# Minibinder contacts on the PH domain of oxysterol-binding protein-related protein 1

A phenylalanine, the second of an adjacent pair flanked by arginines, was the most distinctive residue of this site on the PH domain of human oxysterol-binding protein-related protein 1. The binder was a helical protein of 93 residues. All structures and all gains or losses in binding were computed, and none was checked by experiment.

Target sequence: LKRYEGPLWKSSRFFGWRLFWVVLEHGVLSWYRKQPDAVHNIYRQGCKHLTQAVCTVKSTDSCLFFIKCFDDTIHGFRVPKNSLQQSREDWLEAIEEHSA

Starting binder: SAEEAERSIRGYMGELESDIAEMRRFLRSGRIPSERERRRLRRILARIDRDYDEIDRLAPRVADPEVRERALRLLAEAYRLMAQAEEEGERAA

Predicted complex (target, then binder):
Amino acid sequence: LKRYEGPLWKSSRFFGWRLFWVVLEHGVLSWYRKQPDAVHNIYRQGCKHLTQAVCTVKSTDSCLFFIKCFDDTIHGFRVPKNSLQQSREDWLEAIEEHSA
Amino acid sequence: SAEEAERSIRGYMGELESDIAEMRRFLRSGRIPSERERRRLRRILARIDRDYDEIDRLAPRVADPEVRERALRLLAEAYRLMAQAEEEGERAA
């Protein structure tokens, strides 16, 4: 499986929407405050195993998607509007590859 | 100077220690945070982010490697606790 990474907004009930550098590797989704932290694997802000994860979207918002993890937690993400290099669908494809 | 950088970093370390203690008390309580408590946690996270930026900027100037190492351990613990708070909040939903 190929490492896939880039910026995503992530929702938190306690902290609101925060921009993270998100890394998808070895079936694990991880998020860091910034890219150098991800390169050095320090100060990781969280992670989730994607085993049997299911993605959903809303047709009215092309940047928004959700991941329901095996532990039944639901995590919301938004692709930054000015990202010309990665679409929501690019992320969904990568996530499906890591969750299979 | 090296002495000024060390003094500043020790100040940020003190802030981190205080925030860590407050976060640990909150997490041990097991309570669902009120709106006021959520705002407090957001302010703590913002301070941790600022302390991280300042420690990262100052660390090369500090002569004592033990000070640098301890500051990094405090940052790692602070972010670990924030990650725990977020994870527990997601489960409570």

That residue, target Phe15, lay against the binder's second and third helices. Each variant was made from, and compared with, the best design so far, called the incumbent.

## The basic patch and target Tyr43

Variant 1 combined Asp49Glu, Tyr52Leu and Leu72Arg. On helix 2, Asp49 had formed salt bridges with target Arg18 and Arg33, while Tyr52 had rested against target Arg33, Lys34 and Tyr43 and hydrogen-bonded to Asp37. Leu72, on helix 3, had grazed target Tyr43. Predicted affinity rose sharply, and this became the incumbent. Glu49 kept the Arg18 bridge, Leu52 hardly reached the target, and Arg72 had no stable partner. Elsewhere, binder Met23, Leu27 and Leu41 met the phenylalanine pair. Removing the bulky tyrosine may have let the binder settle toward those rings, though no replacement was tested alone.

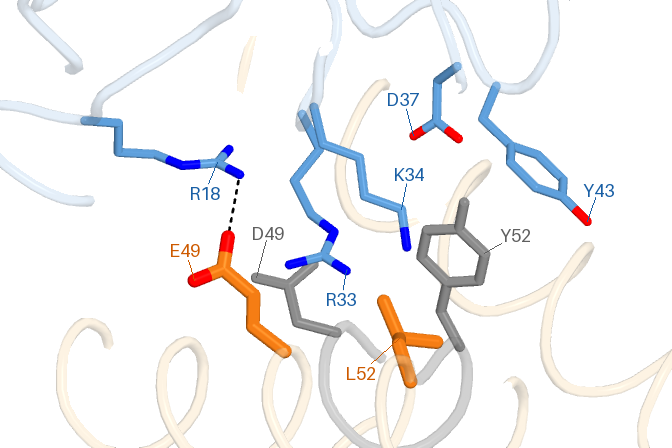
Tyr52Leu and Asp49Glu, with old side chains in gray, new ones in orange, and target Arg18, Arg33, Lys34, Asp37 and Tyr43 in blue. Each close-up shows one of several predicted models, with close polar atoms joined by dashes; the text counts only contacts that most of the models share.

Variant 2 paired Glu49Asp with Tyr79Ser. Glu49 had bridged to target Arg18. Tyr79, on helix 3, had lain against target Arg33 and Tyr43, with a hydrogen bond to Arg33 and a backbone hydrogen bond to Gln45. The calculation strongly disfavored the pair. Asp49 bridged both arginines, but Ser79 lost Arg33, and binder Glu86 lost its bonds to target Ser12 and Arg18. The shorter side chains together may have disturbed this polar network.

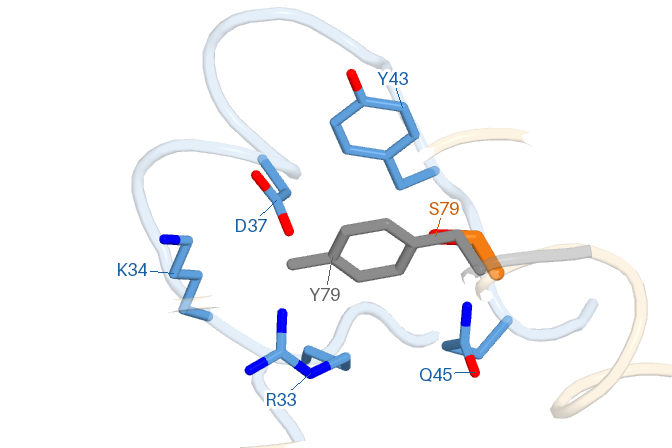
Tyr79Ser beside target Arg33, Tyr43 and Gln45.

Variant 3 carried Asp53Glu and Tyr79Phe, lengthening a helix 2 acid that had bridged to target Arg33 and Lys34 and removing the hydroxyl from the ring beside Arg33. It ranked far worse. Glu53 kept both bridges, whereas Phe79 touched only target Tyr43, and binder Asp56 lost its bridge to Lys34. Either the missing hydroxyl or the longer acid could have been responsible.

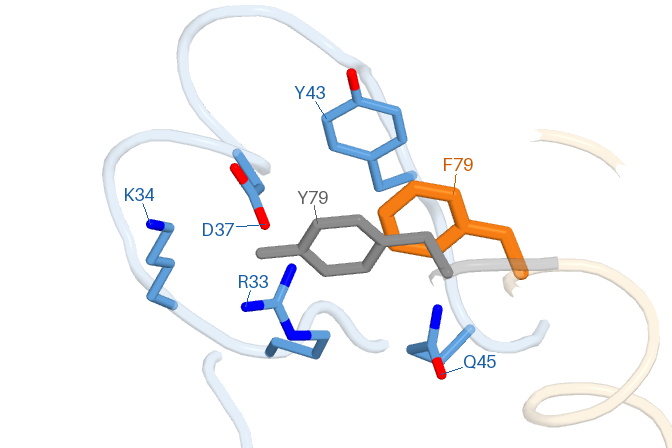
Tyr79Phe with target Arg33, Lys34 and Tyr43.

In variant 4, Asp53Ala and Tyr79Trp altered the same neighbors of target Arg33, while Arg42Val changed a helix 2 contact with target Phe15. This was a much poorer predicted binder. Val42 still met Phe15 and Trp79 covered Arg33, Tyr43 and Gln45, but the binder shifted, and the polar bonds at positions 53 and 79 disappeared. A larger ring apparently could not make up for them.

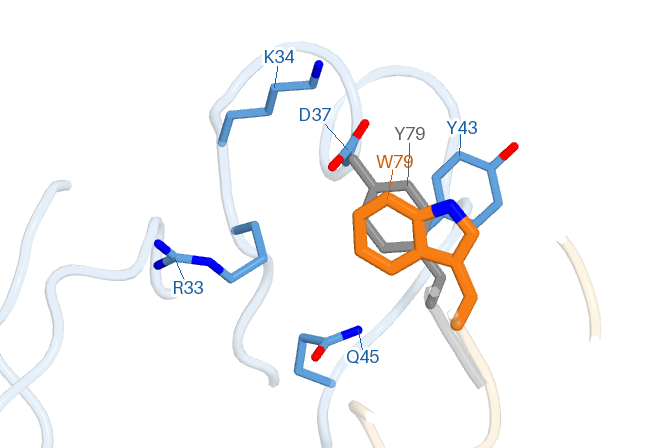
Tyr79Trp among target Arg33, Tyr43 and Gln45.

## Around target Phe15 and Arg18

Variant 5 introduced Leu45Tyr and Gly89Ile. Leu45, on helix 2, had sat against target Phe15 and Arg18, and Gly89, at the end of helix 3, had skimmed target Arg13 and Phe14. Predicted affinity fell steeply. The binder could not be placed reliably, so there were no contacts to interpret, although crowding by either larger side chain was plausible.

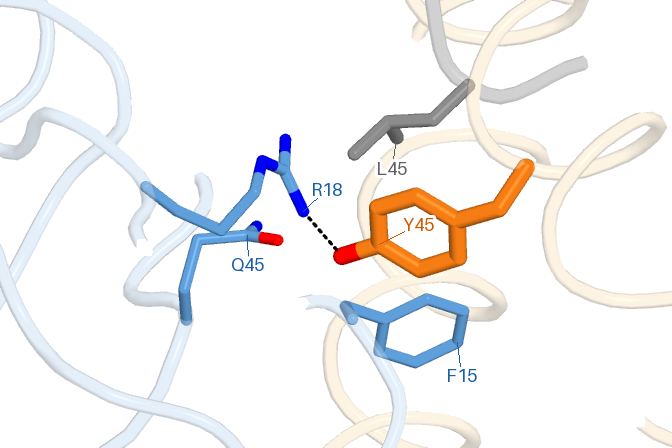
Leu45Tyr with target Phe15, Arg18 and Gln45.

Variant 6 changed those same positions through Leu45Ile and Gly89Ala, and added Ala85Leu where helix 3 had touched target Phe15. It ranked worse. Ile45 kept Phe15 but lost Arg18, Leu85 stayed on Phe15, and Ala89 reached Phe14. Binder Met23 and Leu27 came away from the rings, suggesting that the new shapes fitted this hydrophobic cluster less well.

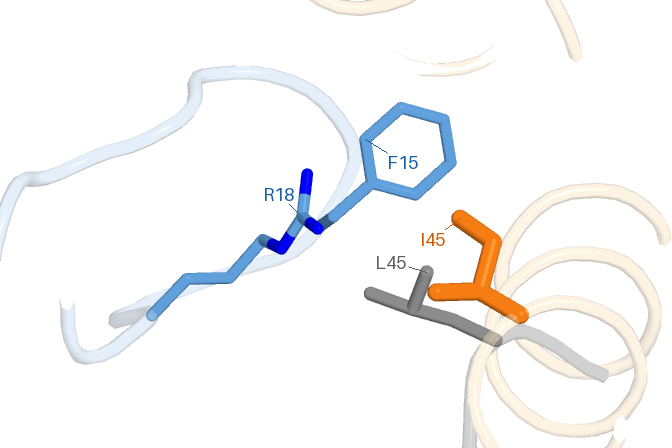
Leu45Ile next to target Phe15 and Arg18.

Variant 7 brought together Arg42Val, Tyr79Ser and Glu86Gln. Arg42 had contacted target Phe15, and Tyr79 target Arg33, Tyr43 and Gln45. Glu86, on helix 3, had hydrogen-bonded to target Ser12, bridged to Arg18 and touched Phe20. Predicted binding was essentially unchanged, and the incumbent stayed. Gln86 hydrogen-bonded to Arg18 and the backbone of target Ser11, so an amide seemed able to stand in for the acid. Tyr79 was evidently dispensable in this combination, which hinted that Glu49Asp had contributed to the loss in variant 2, or that the other replacements compensated here.

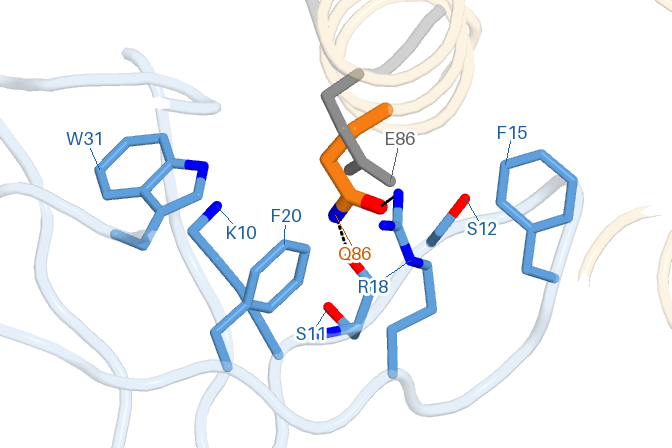
Glu86Gln amid target Ser11, Ser12, Arg18 and Phe20.

Variant 8 comprised Arg38Glu, Leu41Gln and Glu86Ser. On helix 2, Arg38 had leaned on target Phe14 and Leu41 on Phe15, while Glu86 had held target Ser12 and Arg18. The set was predicted to weaken binding. Glu38 only brushed the target, Gln41 remained on Phe15, and Ser86 traded those polar partners for target Lys10, Trp31 and Gln45. A more polar setting for the rings and the loss of the Arg18 bridge were both possible costs.

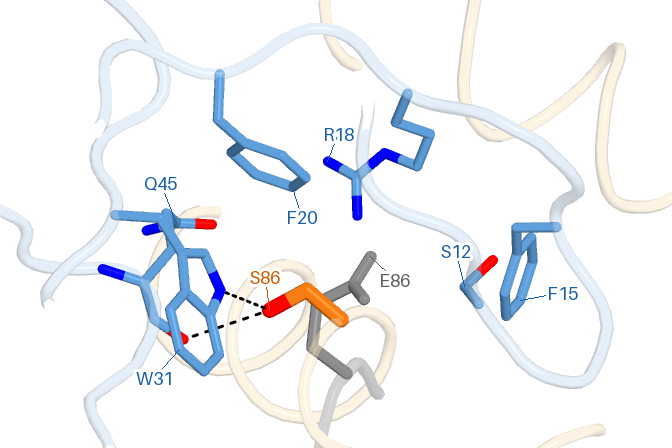
Glu86Ser with target Ser12, Arg18, Trp31 and Gln45.

## Helix 3 and the target's aromatic residues

Variant 9 joined Ala85Tyr to Ala92Lys. Ala85 had touched target Phe15, and Ala92, in the binder's tail, had made a backbone hydrogen bond to target Arg13. The calculation favored this variant, and both replacements were carried forward. Tyr85 spanned Phe14 and Phe15, Lys92 bonded to the backbone of target Asp71, and binder Glu49 gained a bridge to target Arg33. Fuller burial of the rings probably helped, though the tail may have shared the credit.

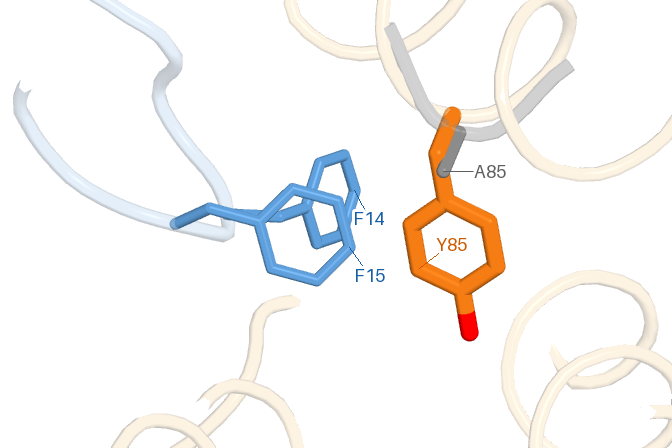
Ala85Tyr beside target Phe14 and Phe15.

Variant 10 made the helix 3 replacements Ala76Asp and Glu88Ala, at positions that had only glancing contact with target Tyr43 and Phe14, respectively. It ranked slightly better and became the incumbent. Asp76 hydrogen-bonded to Tyr43, and Ala88 settled against Phe14. The small gain may have come from offering the tyrosine hydroxyl an acceptor, from giving the phenyl ring a nonpolar neighbor, or from both.

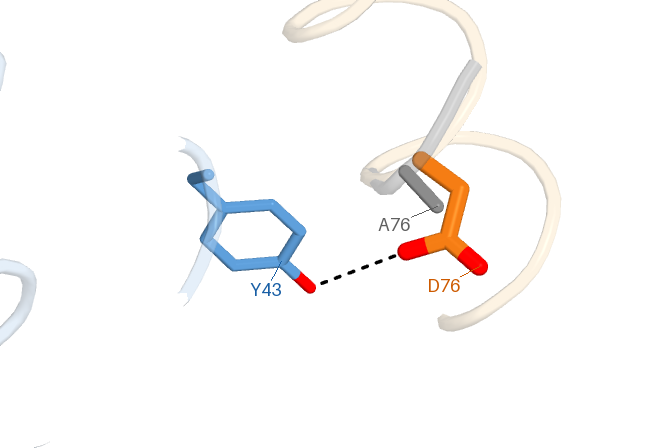
Ala76Asp and target Tyr43.

Variant 11 combined Asp53Glu with Tyr85Ile. Asp53 had paired with target Arg33 and Lys34, and Tyr85 had covered both phenylalanines. Predicted affinity fell. Ile85 still reached both rings, but Glu53 had no lasting contact, and binder Tyr79 lost its hydrogen bond to Arg33. A loosened basic patch was a likely cause, although isoleucine may also have covered the rings less well.

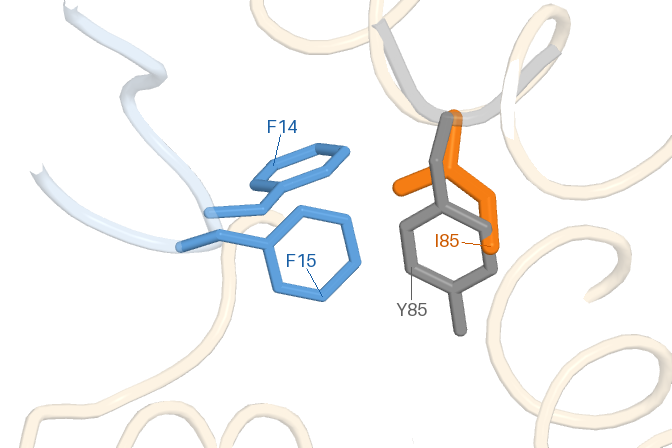
Tyr85Ile against target Phe14 and Phe15.

## The binder's tail and the flanks of the interface

Variant 12 contained Ile32Trp and Ala93Ile. Ile32, in the loop before helix 2, had scarcely reached target Arg13. The terminal Ala93 had touched target Lys68 and shared a backbone hydrogen bond with Asp72. The variant ranked about level with the incumbent and was not kept. Trp32 lay on Arg13 and Phe14, and Ile93 added contact with Asp72. Extra surface at these probably mobile positions seemed to bring little.

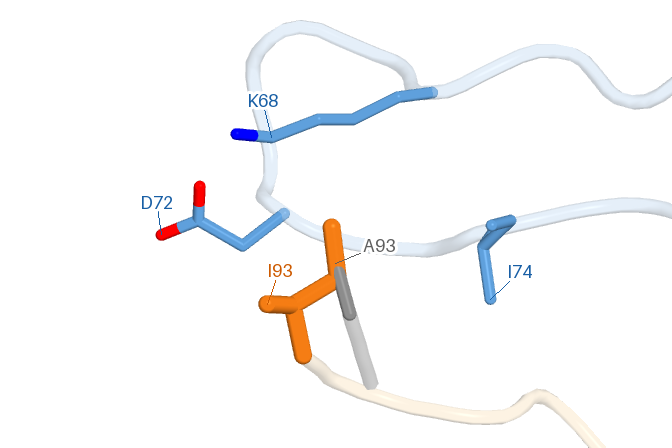
Ala93Ile near target Lys68, Asp72 and Ile74.

In variant 13, Leu75Phe enlarged a helix 3 residue at the fringe of target Tyr43, and Tyr85Trp enlarged the ring lying across target Phe14 and Phe15. It was a far poorer predicted binder. No dependable arrangement of the complex emerged, so excess bulk at either position remained only a guess.

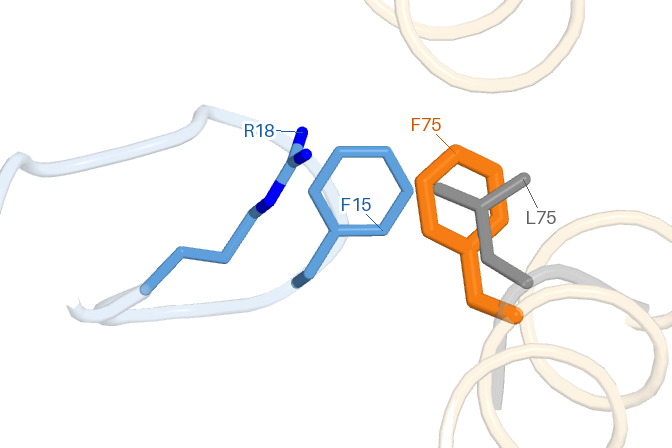
Leu75Phe, with the old binder laid onto the new pose, and target Phe15 and Arg18.

Variant 14 paired Phe26Tyr with Asp53Glu. Phe26, on helix 1, had contacted target Phe14, and Asp53 had bridged to target Arg33 and Lys34. The calculation disfavored the pair. Neither new side chain held on to the target, and binder Glu49 and Tyr79 each lost an interaction with Arg33. The resemblance to variant 11 pointed toward the longer acid, without excluding a cost from the new hydroxyl.

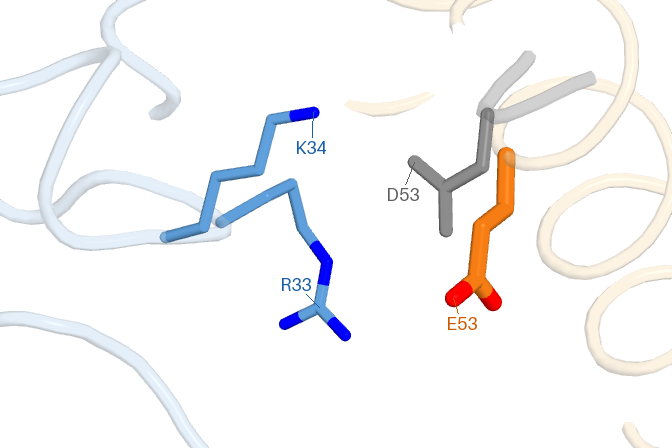
Asp53Glu with target Arg33 and Lys34.

Variant 15 carried Leu45Ile and Glu90Asp. Leu45 had lain against target Phe15 and Arg18. Glu90, in the tail, had bridged to target Lys48 and touched Thr73 and His75, close to the like-charged Asp71. Binding was predicted to weaken greatly. Ile45 kept both partners, while Asp90 switched its bridge to target Lys10, and binder Asp56, Ala83 and Glu86 lost polar bonds. The shorter acid may have redirected the tail, though isoleucine's branching could also have altered the fit.

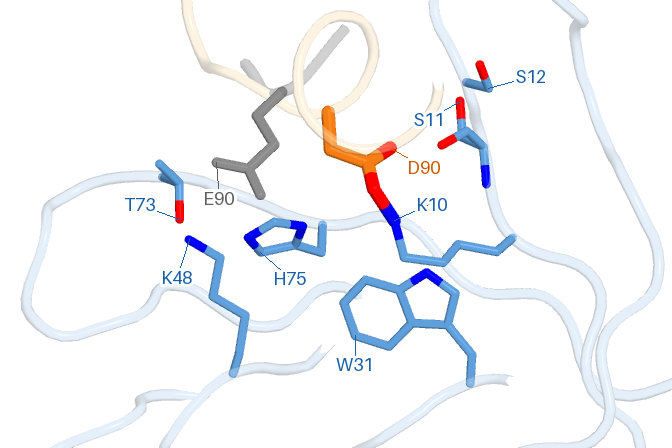
Glu90Asp among target Lys10, Lys48, Thr73 and His75.

Variant 16 combined Asp53Glu, at the acid bridging target Arg33 and Lys34, with Gly89Ala, at the glycine skirting target Arg13 and Phe14. It ranked far worse. The binder's placement was too uncertain for contacts to explain why. Each replacement added just one carbon, but both had appeared earlier only in disfavored variants.

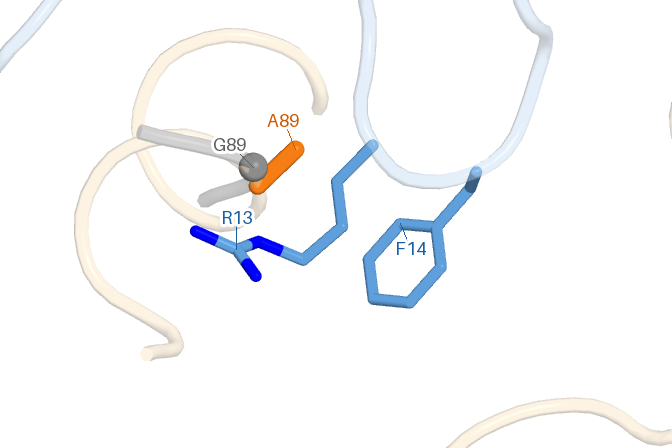
Gly89Ala beside target Arg13 and Phe14.

## The whole interface

The best design was variant 10, which ranked far better than the start and had a confidently predicted interface. It carried Asp49Glu, Tyr52Leu, Leu72Arg, Ala76Asp, Ala85Tyr, Glu88Ala and Ala92Lys.

Final binder: SAEEAERSIRGYMGELESDIAEMRRFLRSGRIPSERERRRLRRILARIERDLDEIDRLAPRVADPEVRERARRLLDEAYRLMAQYEEAGERKA

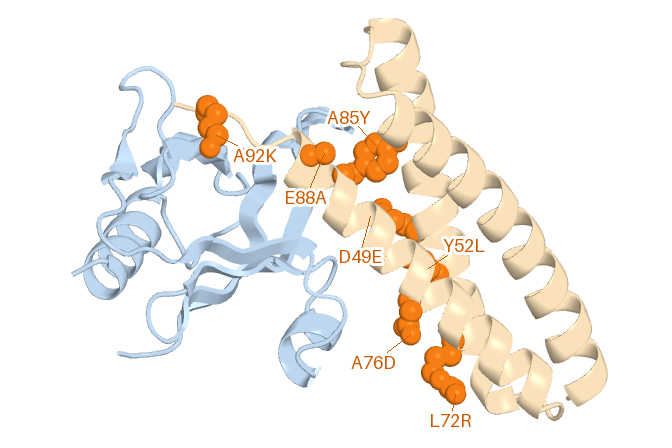
The final complex, with the target in pale blue, the binder in pale orange, and side chains that differ from the start as orange spheres.

Because replacements always came in groups, preferences at single positions were inferences. The predictions favored a largely hydrophobic enclosure for target Phe14 and Phe15, built from binder Met23, Phe26, Pro33, Leu41, Leu45, Tyr85 and Ala88 and edged by Arg38 and Arg42. Opposite target Arg18, Arg33 and Lys34, they favored acids of particular lengths: glutamate at 49 and aspartate at 53, supported by Asp56, with leucine in place of tyrosine at 52. Along helix 3, the favored design offered hydrogen-bonding side chains at 76, 79 and 86, although Ser79 and Gln86 were tolerated together alongside Val42. Its tail paired Glu90 with target Lys48 and bonded to the target's backbone.

The predictions disfavored every combination that replaced Asp53, Leu45 or Gly89, as well as those that shortened Glu49 or Glu90, exchanged Tyr85 for isoleucine or tryptophan, put another aromatic residue at 79, or made positions 26 or 41 more polar. Added bulk at loop positions 32 and 93 brought no predicted gain.